Designing a minibinder against a Spirochaetaceae transposase domain-containing protein

The chemical problem at this site is to cover a mostly helical surface where aromatic and aliphatic side chains lie among lysines and glutamates. A binder has to shield the nonpolar groups from water while leaving the charges solvated or paired. The target is a transposase domain-containing protein from Spirochaetaceae, possibly just one domain of it, and the binder is a helical minibinder of 94 residues. All structures and binding outcomes here are computed, and none is measured.

Target sequence: MTDKLFIFADSLCFFYSIIETAKLNGLNPYAYLKWLFENVVLLSEGESMEHLTPWNCDSVEVNKIML

Starting binder: SSLTKIVKELIDEAMDELYEEVQKDFGDDDDAVTIILTHFGAAMMGVKKAAKALKAAGEEDEEEAIKAIKKEVKEAKKDVKKAIKKLKEEKKNS

Each mutant is made from the best design so far, the current lead, and is compared with it.

1. Replacing binder Lys8 with Ile and Met15 with Leu, both on helix 1, is predicted to strengthen binding. Lys8 rests against target Glu38, whereas Ile8 also reaches Val41 and Leu42. Leu15 keeps the methionine's packing against target Tyr30, Leu33 and Lys34, though a backbone hydrogen bond to Tyr30 goes. Wider nonpolar coverage is a plausible explanation, but neither replacement can take the credit alone. Both are carried forward.

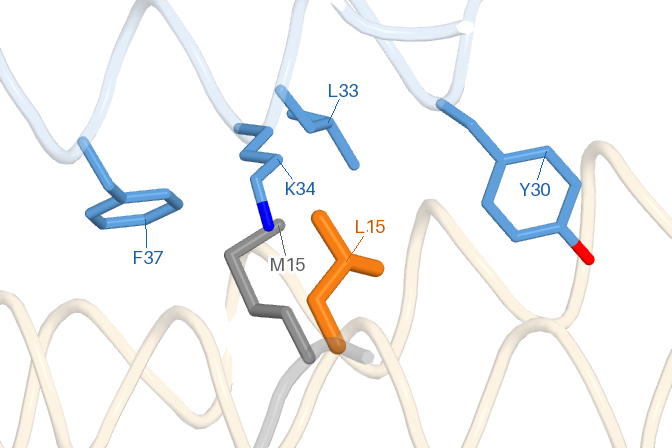
Binder Met15 to Leu, with the old side chain gray, the new one orange, and target Tyr30, Leu33, Lys34 and Phe37 blue. Here and below, any dashes link polar atoms that lie close in one sampled model; the text goes by what most predictions agree on, which may be fewer bonds.

2. Predicted affinity after changing binder Ile8 to Val and Lys49 to Ser is about the same. The shorter valine holds on to target Glu38 and Val41 but lets go of Leu42, while binder Phe40 gains contact with target Phe37. Position 49, on helix 2, has no steady partner as either residue. The small loss of coverage seems tolerated or offset, and the current lead stays.

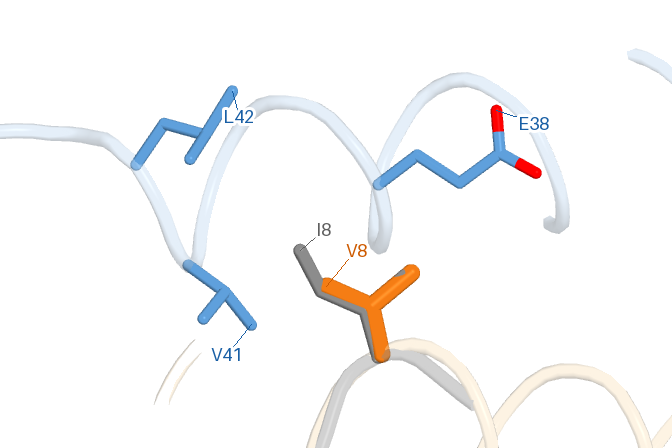
Binder Ile8 to Val, beside target Glu38, Val41 and Leu42.

3. The mutant carrying Val33 to Met and Lys92 to Ala has higher computed affinity than the current lead. Neither position, on binder helices 2 and 3 respectively, touches the target steadily before or after, so the contacts do not explain the gain. Methionine and alanine both suit helices, which makes an effect on the binder's own fold conceivable. This mutant becomes the current lead.

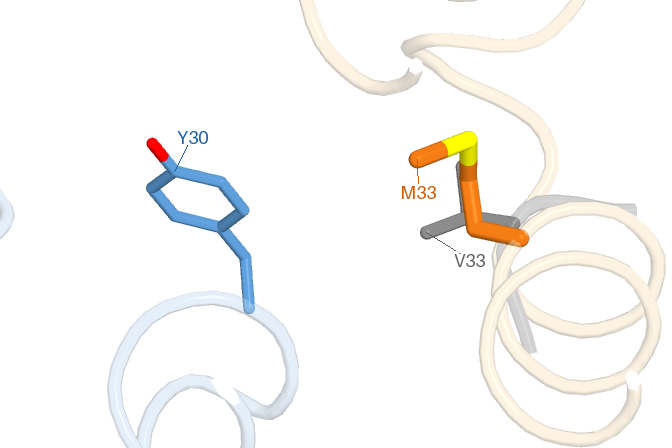
Binder Val33 to Met, shown with target Tyr30.

4. The modelled effect of Leu37 to Phe with Met44 to Asn, both on binder helix 2, is a large reduction in target engagement. The new ring keeps the leucine's contacts with target Pro29, Tyr30 and Leu33 and adds Ile19. Asn44 still lies against target Phe37, but binder Asp12 loses its salt bridge to target Lys34. The ring may be too bulky, or an amide may be a poor substitute for methionine against an aromatic face. Neither replacement is kept.

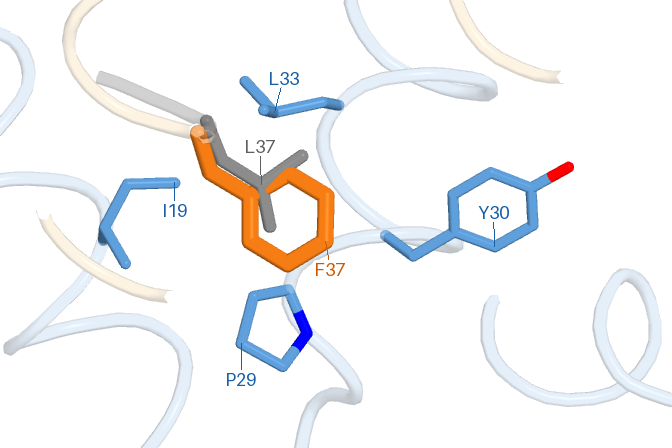
Binder Leu37 to Phe, among target Ile19, Pro29, Tyr30 and Leu33.

5. Changing binder Lys48 to Leu and Lys52 to Leu leaves predicted binding roughly as it is. On helix 2, Lys48 lies against target Val40 and Lys52 against target Glu45. Leu48 keeps Val40 and adds target Phe6 and Val41, Leu52 trades Glu45 for Phe6, and binder Met45 also reaches Phe6. Extra nonpolar contact here brings no evident advantage, so the lysines stay.

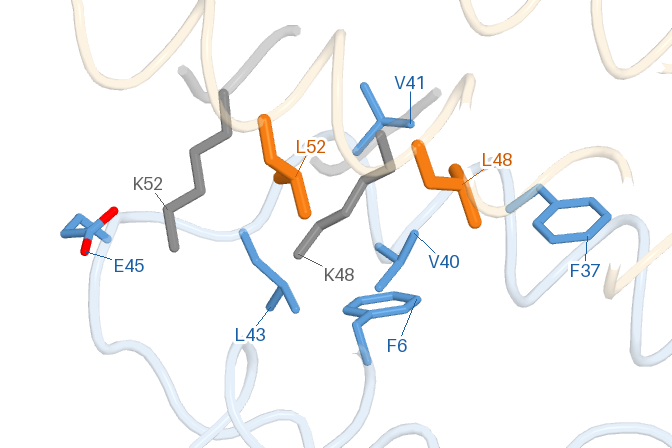
Binder Lys48 to Leu and Lys52 to Leu, with target Phe6, Phe37, Val40, Val41, Leu43 and Glu45.

6. Affinity for the target after Asp12 to Tyr and Leu37 to Met is predicted to fall. Binder Asp12 pairs with target Lys34, at the price of sitting near the like charge of Glu38. Tyrosine packs against both and hydrogen bonds to Glu38 and the Lys34 backbone, but cannot form the salt bridge. Binder Met37 gains target Ile19 and loses Leu33, and among other shifts binder Val7 leaves target Val41. The lost charge pair or packing may outweigh the new hydrogen bonds. The current lead stands.

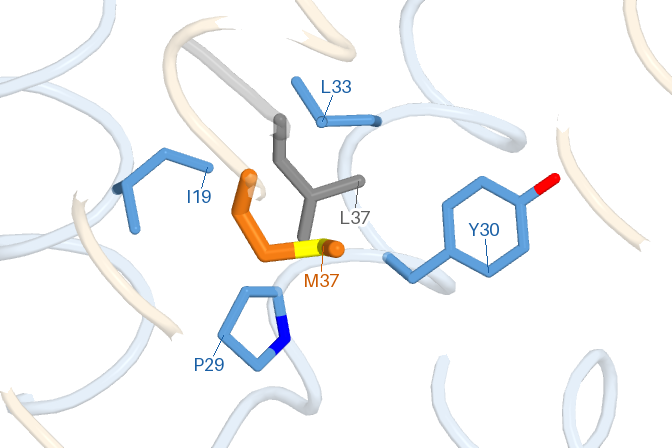
Binder Leu37 to Met, with target Ile19, Pro29, Tyr30 and Leu33.

7. With Asp30 to Leu and Met44 to Ser on binder helix 2, computed affinity drops far below that of the current lead. In the lead, Asp30 forms a salt bridge with target Lys23 and Met44 covers target Phe37. The mutant cannot be placed reliably on the target, so its contacts are unknown. Removing a charge partner and shortening a nonpolar side chain could each do harm, and both replacements are dropped.

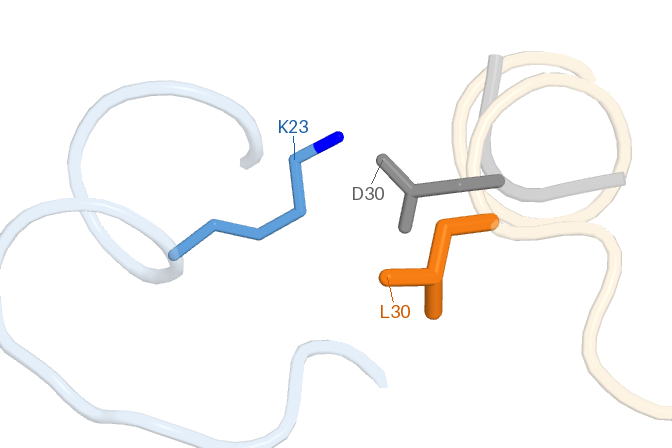
Binder Asp30 to Leu, shown with target Lys23.

8. The predicted effect of Thr4 to Asp and Thr38 to Ser is improved target engagement. Binder position 4, early in helix 1, touches target Val41 either way. On helix 2, Ser38 keeps the threonine's contacts with target Phe15 and Tyr16 but gives up Leu12. Meanwhile binder Thr34 gains target Glu20, and binder Lys48 gains target Val41. Losing a methyl group may let helix 2 settle more comfortably, although the aspartate could contribute as well. Both replacements join the current lead.

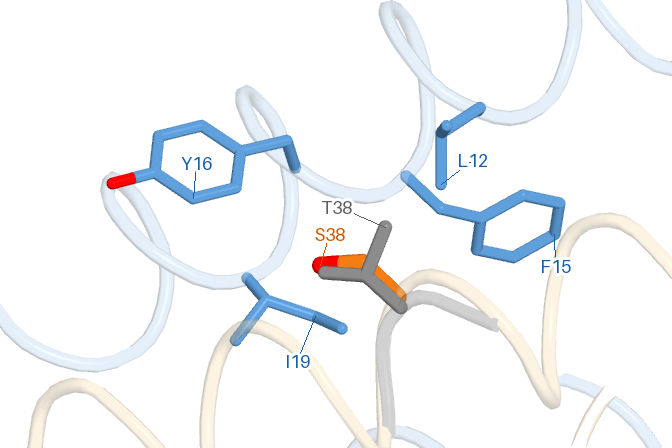
Binder Thr38 to Ser, facing target Leu12, Phe15, Tyr16 and Ile19.

9. What Val7 to Asn and Leu15 to Thr do to predicted binding is weaken it severely. On binder helix 1, Val7 sits against target Val41, which Asn7 only grazes. Leu15 spans target Tyr30, Leu33 and Lys34, while Thr15 retains just Tyr30. Both replacements put polar groups where hydrocarbon meets the target, and the thinner packing probably accounts for the loss. Neither is retained.

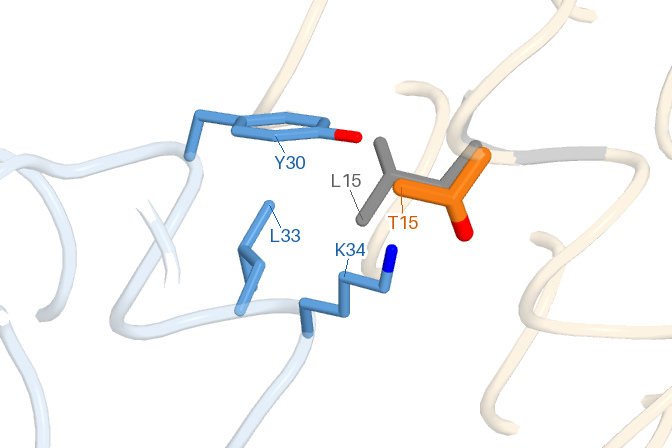
Binder Leu15 to Thr, beside target Tyr30, Leu33 and Lys34.

10. Modelled affinity after Gly41 to Phe and Lys49 to Ile, on binder helix 2, is greatly reduced. Gly41 just brushes target Phe15, Leu33 and Phe37, and the ring presses on these as well as Tyr30 and Lys34. Ile49 loses the lysine's faint contact with target Ile7. Helix 1 gains backbone hydrogen bonds to target Tyr30 and contact with Met66, but binder Val7 leaves target Val41, and target Lys34 loses its salt bridge to Asp12 and its packing with Leu15. The ring seems to wedge the interface out of position, and the current lead is unchanged.

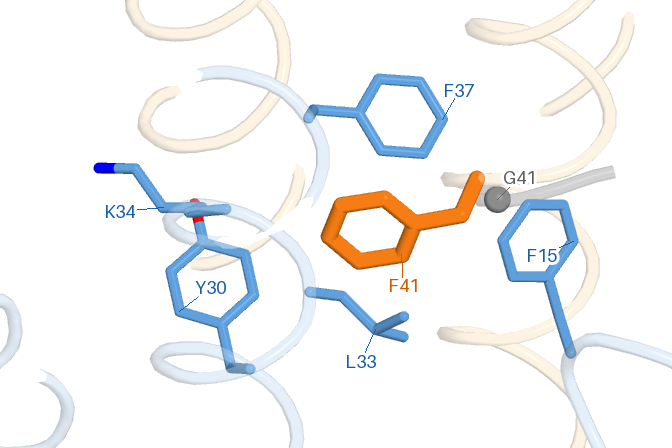
Binder Gly41 to Phe, among target Phe15, Tyr30, Leu33, Lys34 and Phe37.

11. The mutant with binder Ile8 to Leu and Gly41 to Asp has far lower predicted affinity than the current lead. No trustworthy arrangement of the complex emerges, so only the old contacts offer guidance. Ile8 covers target Glu38, Val41 and Leu42, and leucine is a chemically mild substitute. The likelier cause is the aspartate, which would bring a charge into the tight nonpolar space by target Phe15, Leu33 and Phe37. The pair is set aside.

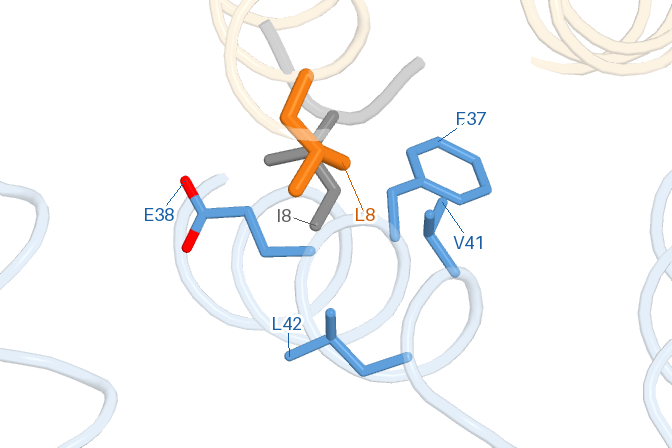
Binder Ile8 to Leu, with target Phe37, Glu38, Val41 and Leu42.

12. The computed effect of binder Val7 to Lys and His39 to Phe is much poorer target engagement. Lys7 still meets target Val41, and Phe39, on helix 2, adds target Phe8 to the histidine's contact with Leu12. However, binder Asp12, Leu15 and Lys48 lose their packing against target Lys34, Tyr30 and Val41, respectively. A long, charged side chain at position 7 may unseat helix 1, though the new ring cannot be excluded as a cause. Neither goes forward.

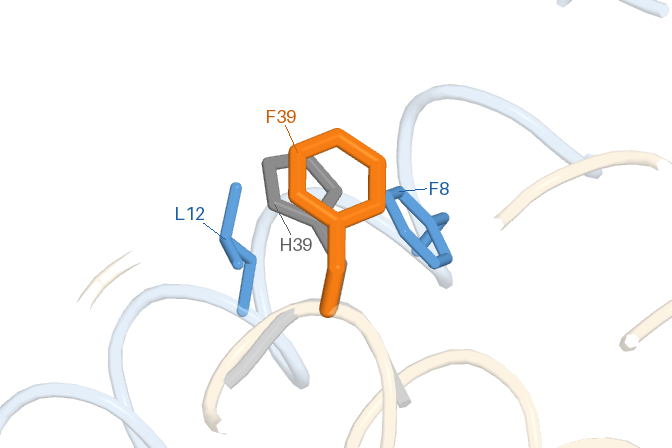
Binder His39 to Phe, next to target Phe8 and Leu12.

13. Changing Ile8 to Val and Tyr19 to Phe on binder helix 1 is expected to weaken binding. Valine again gives up target Leu42. Phe19 keeps the tyrosine's contact with target Tyr30 and adds Met66, and binder Lys52 gains a salt bridge to target Glu45. Since Val8 is tolerated in mutant 2, suspicion falls on the missing hydroxyl, but the background differs and the contacts show no role for that group. The current lead keeps Ile8 and Tyr19.

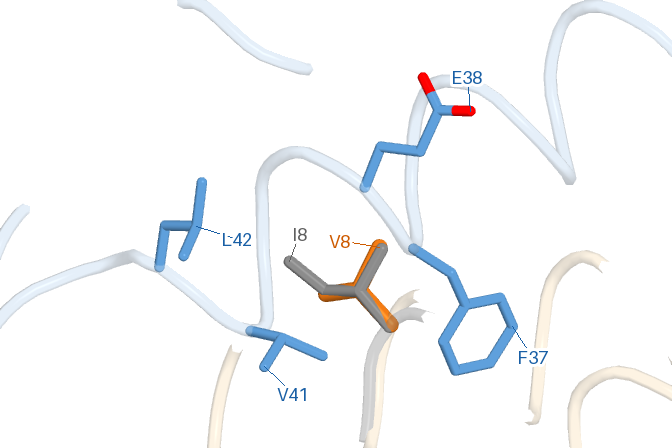
Binder Ile8 to Val, with target Phe37, Glu38, Val41 and Leu42.

14. Predicted affinity after binder Leu37 to Asn and Glu72 to Tyr is sharply reduced. In the current lead, Leu37 nestles against target Pro29 and Leu33, while Glu72, on helix 3, makes no lasting contact. The mutant's position on the target is too uncertain to read new contacts from. A polar amide facing that nonpolar patch is the more probable cause, and both replacements are discarded.

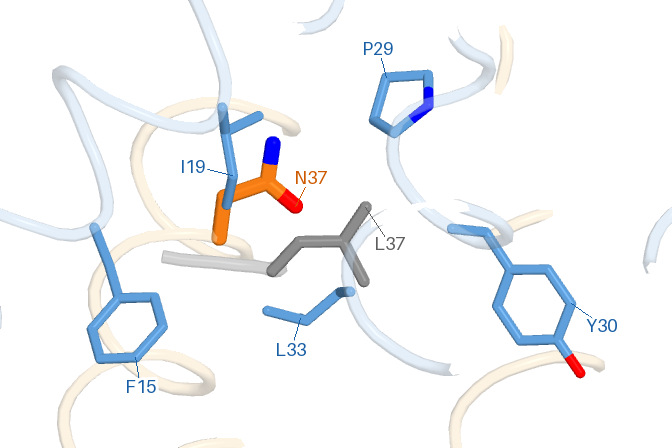
Binder Leu37 to Asn, overlaid on the earlier design's pose, with target Phe15, Ile19, Pro29, Tyr30 and Leu33.

15. With Ala43 to Asn and Glu72 to Ala on the binder, computed affinity roughly matches the current lead. Position 43, on helix 2, only skims target Phe8 as either residue, and position 72 still has no steady partner. A salt bridge appears between binder Lys52 and target Glu45 without evident benefit. Both replaced positions look peripheral, and the lead stays as it is.

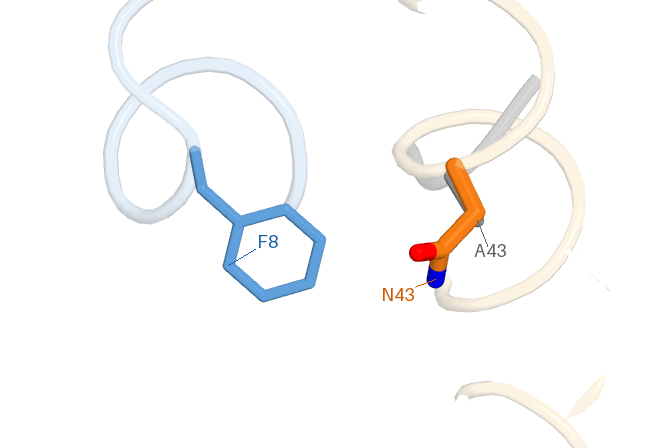
Binder Ala43 to Asn, near target Phe8.

16. The modelled effect of Ile35 to Met and Ser38 to Trp, on binder helix 2, is a large loss of target engagement. Met35 gives up the isoleucine's glancing contact with target Tyr16. Trp38 keeps target Phe15 and Tyr16, packs against Leu12 and hydrogen bonds to its backbone, while binder Met45 gains target Phe37. Yet the contacts that binder Thr34 and Lys48 acquire in mutant 8 disappear. The indole probably props the helix away where serine lets it settle, and neither replacement is adopted.

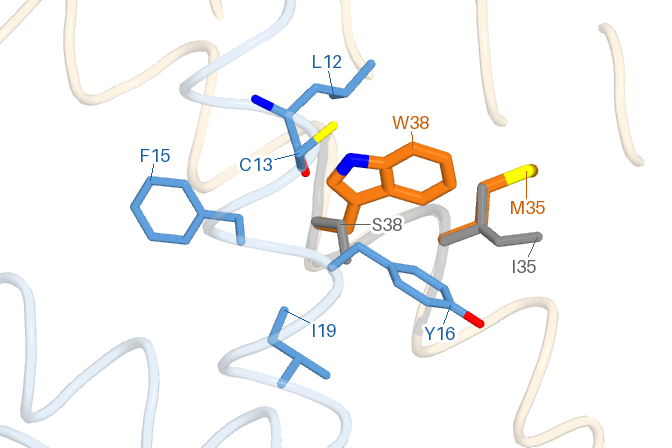
Binder Ser38 to Trp and Ile35 to Met, with target Leu12, Cys13, Phe15, Tyr16 and Ile19.

The best design overall is mutant 8, which combines Thr4 to Asp, Lys8 to Ile, Met15 to Leu, Val33 to Met, Thr38 to Ser and Lys92 to Ala. It is predicted to bind far better than the starting design, and its interface is modelled with confidence.

Final binder: SSLDKIVIELIDEALDELYEEVQKDFGDDDDAMTIILSHFGAAMMGVKKAAKALKAAGEEDEEEAIKAIKKEVKEAKKDVKKAIKKLKEEKANS

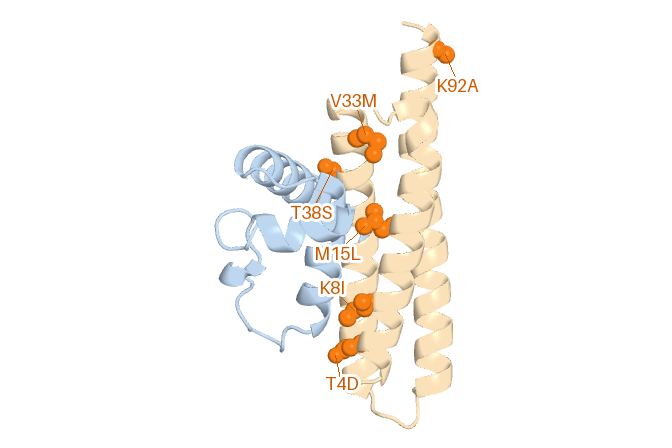
The whole final complex, with the target pale blue, the binder pale orange and the side chains that differ from the start as orange spheres.

The predictions favor a binder that lays two helices closely against this target. On helix 1, they favor aliphatic side chains: Val7 against target Val41, Ile8 reaching target Leu42, and Leu15 across target Tyr30, Leu33 and Lys34. Tyrosine is the safer choice at position 19. On helix 2, they favor Leu37 against target Pro29 and Leu33, Met44 over target Phe37, and small residues, Ser38 and Gly41, opposite target Phe15. Around this core, binder Asp12 and Asp16 pair with target Lys34, and binder Asp30 with target Lys23.

Because the replacements come in pairs, each single-position preference is an inference. Taken together, the predictions argue against polar or charged side chains at binder positions 7, 15, 37, 41 and 44, against large rings at 38 and 41, and against giving up the salt bridges to the target's lysines. They favor a close fit that preserves these interactions over side chains that simply touch more of the target.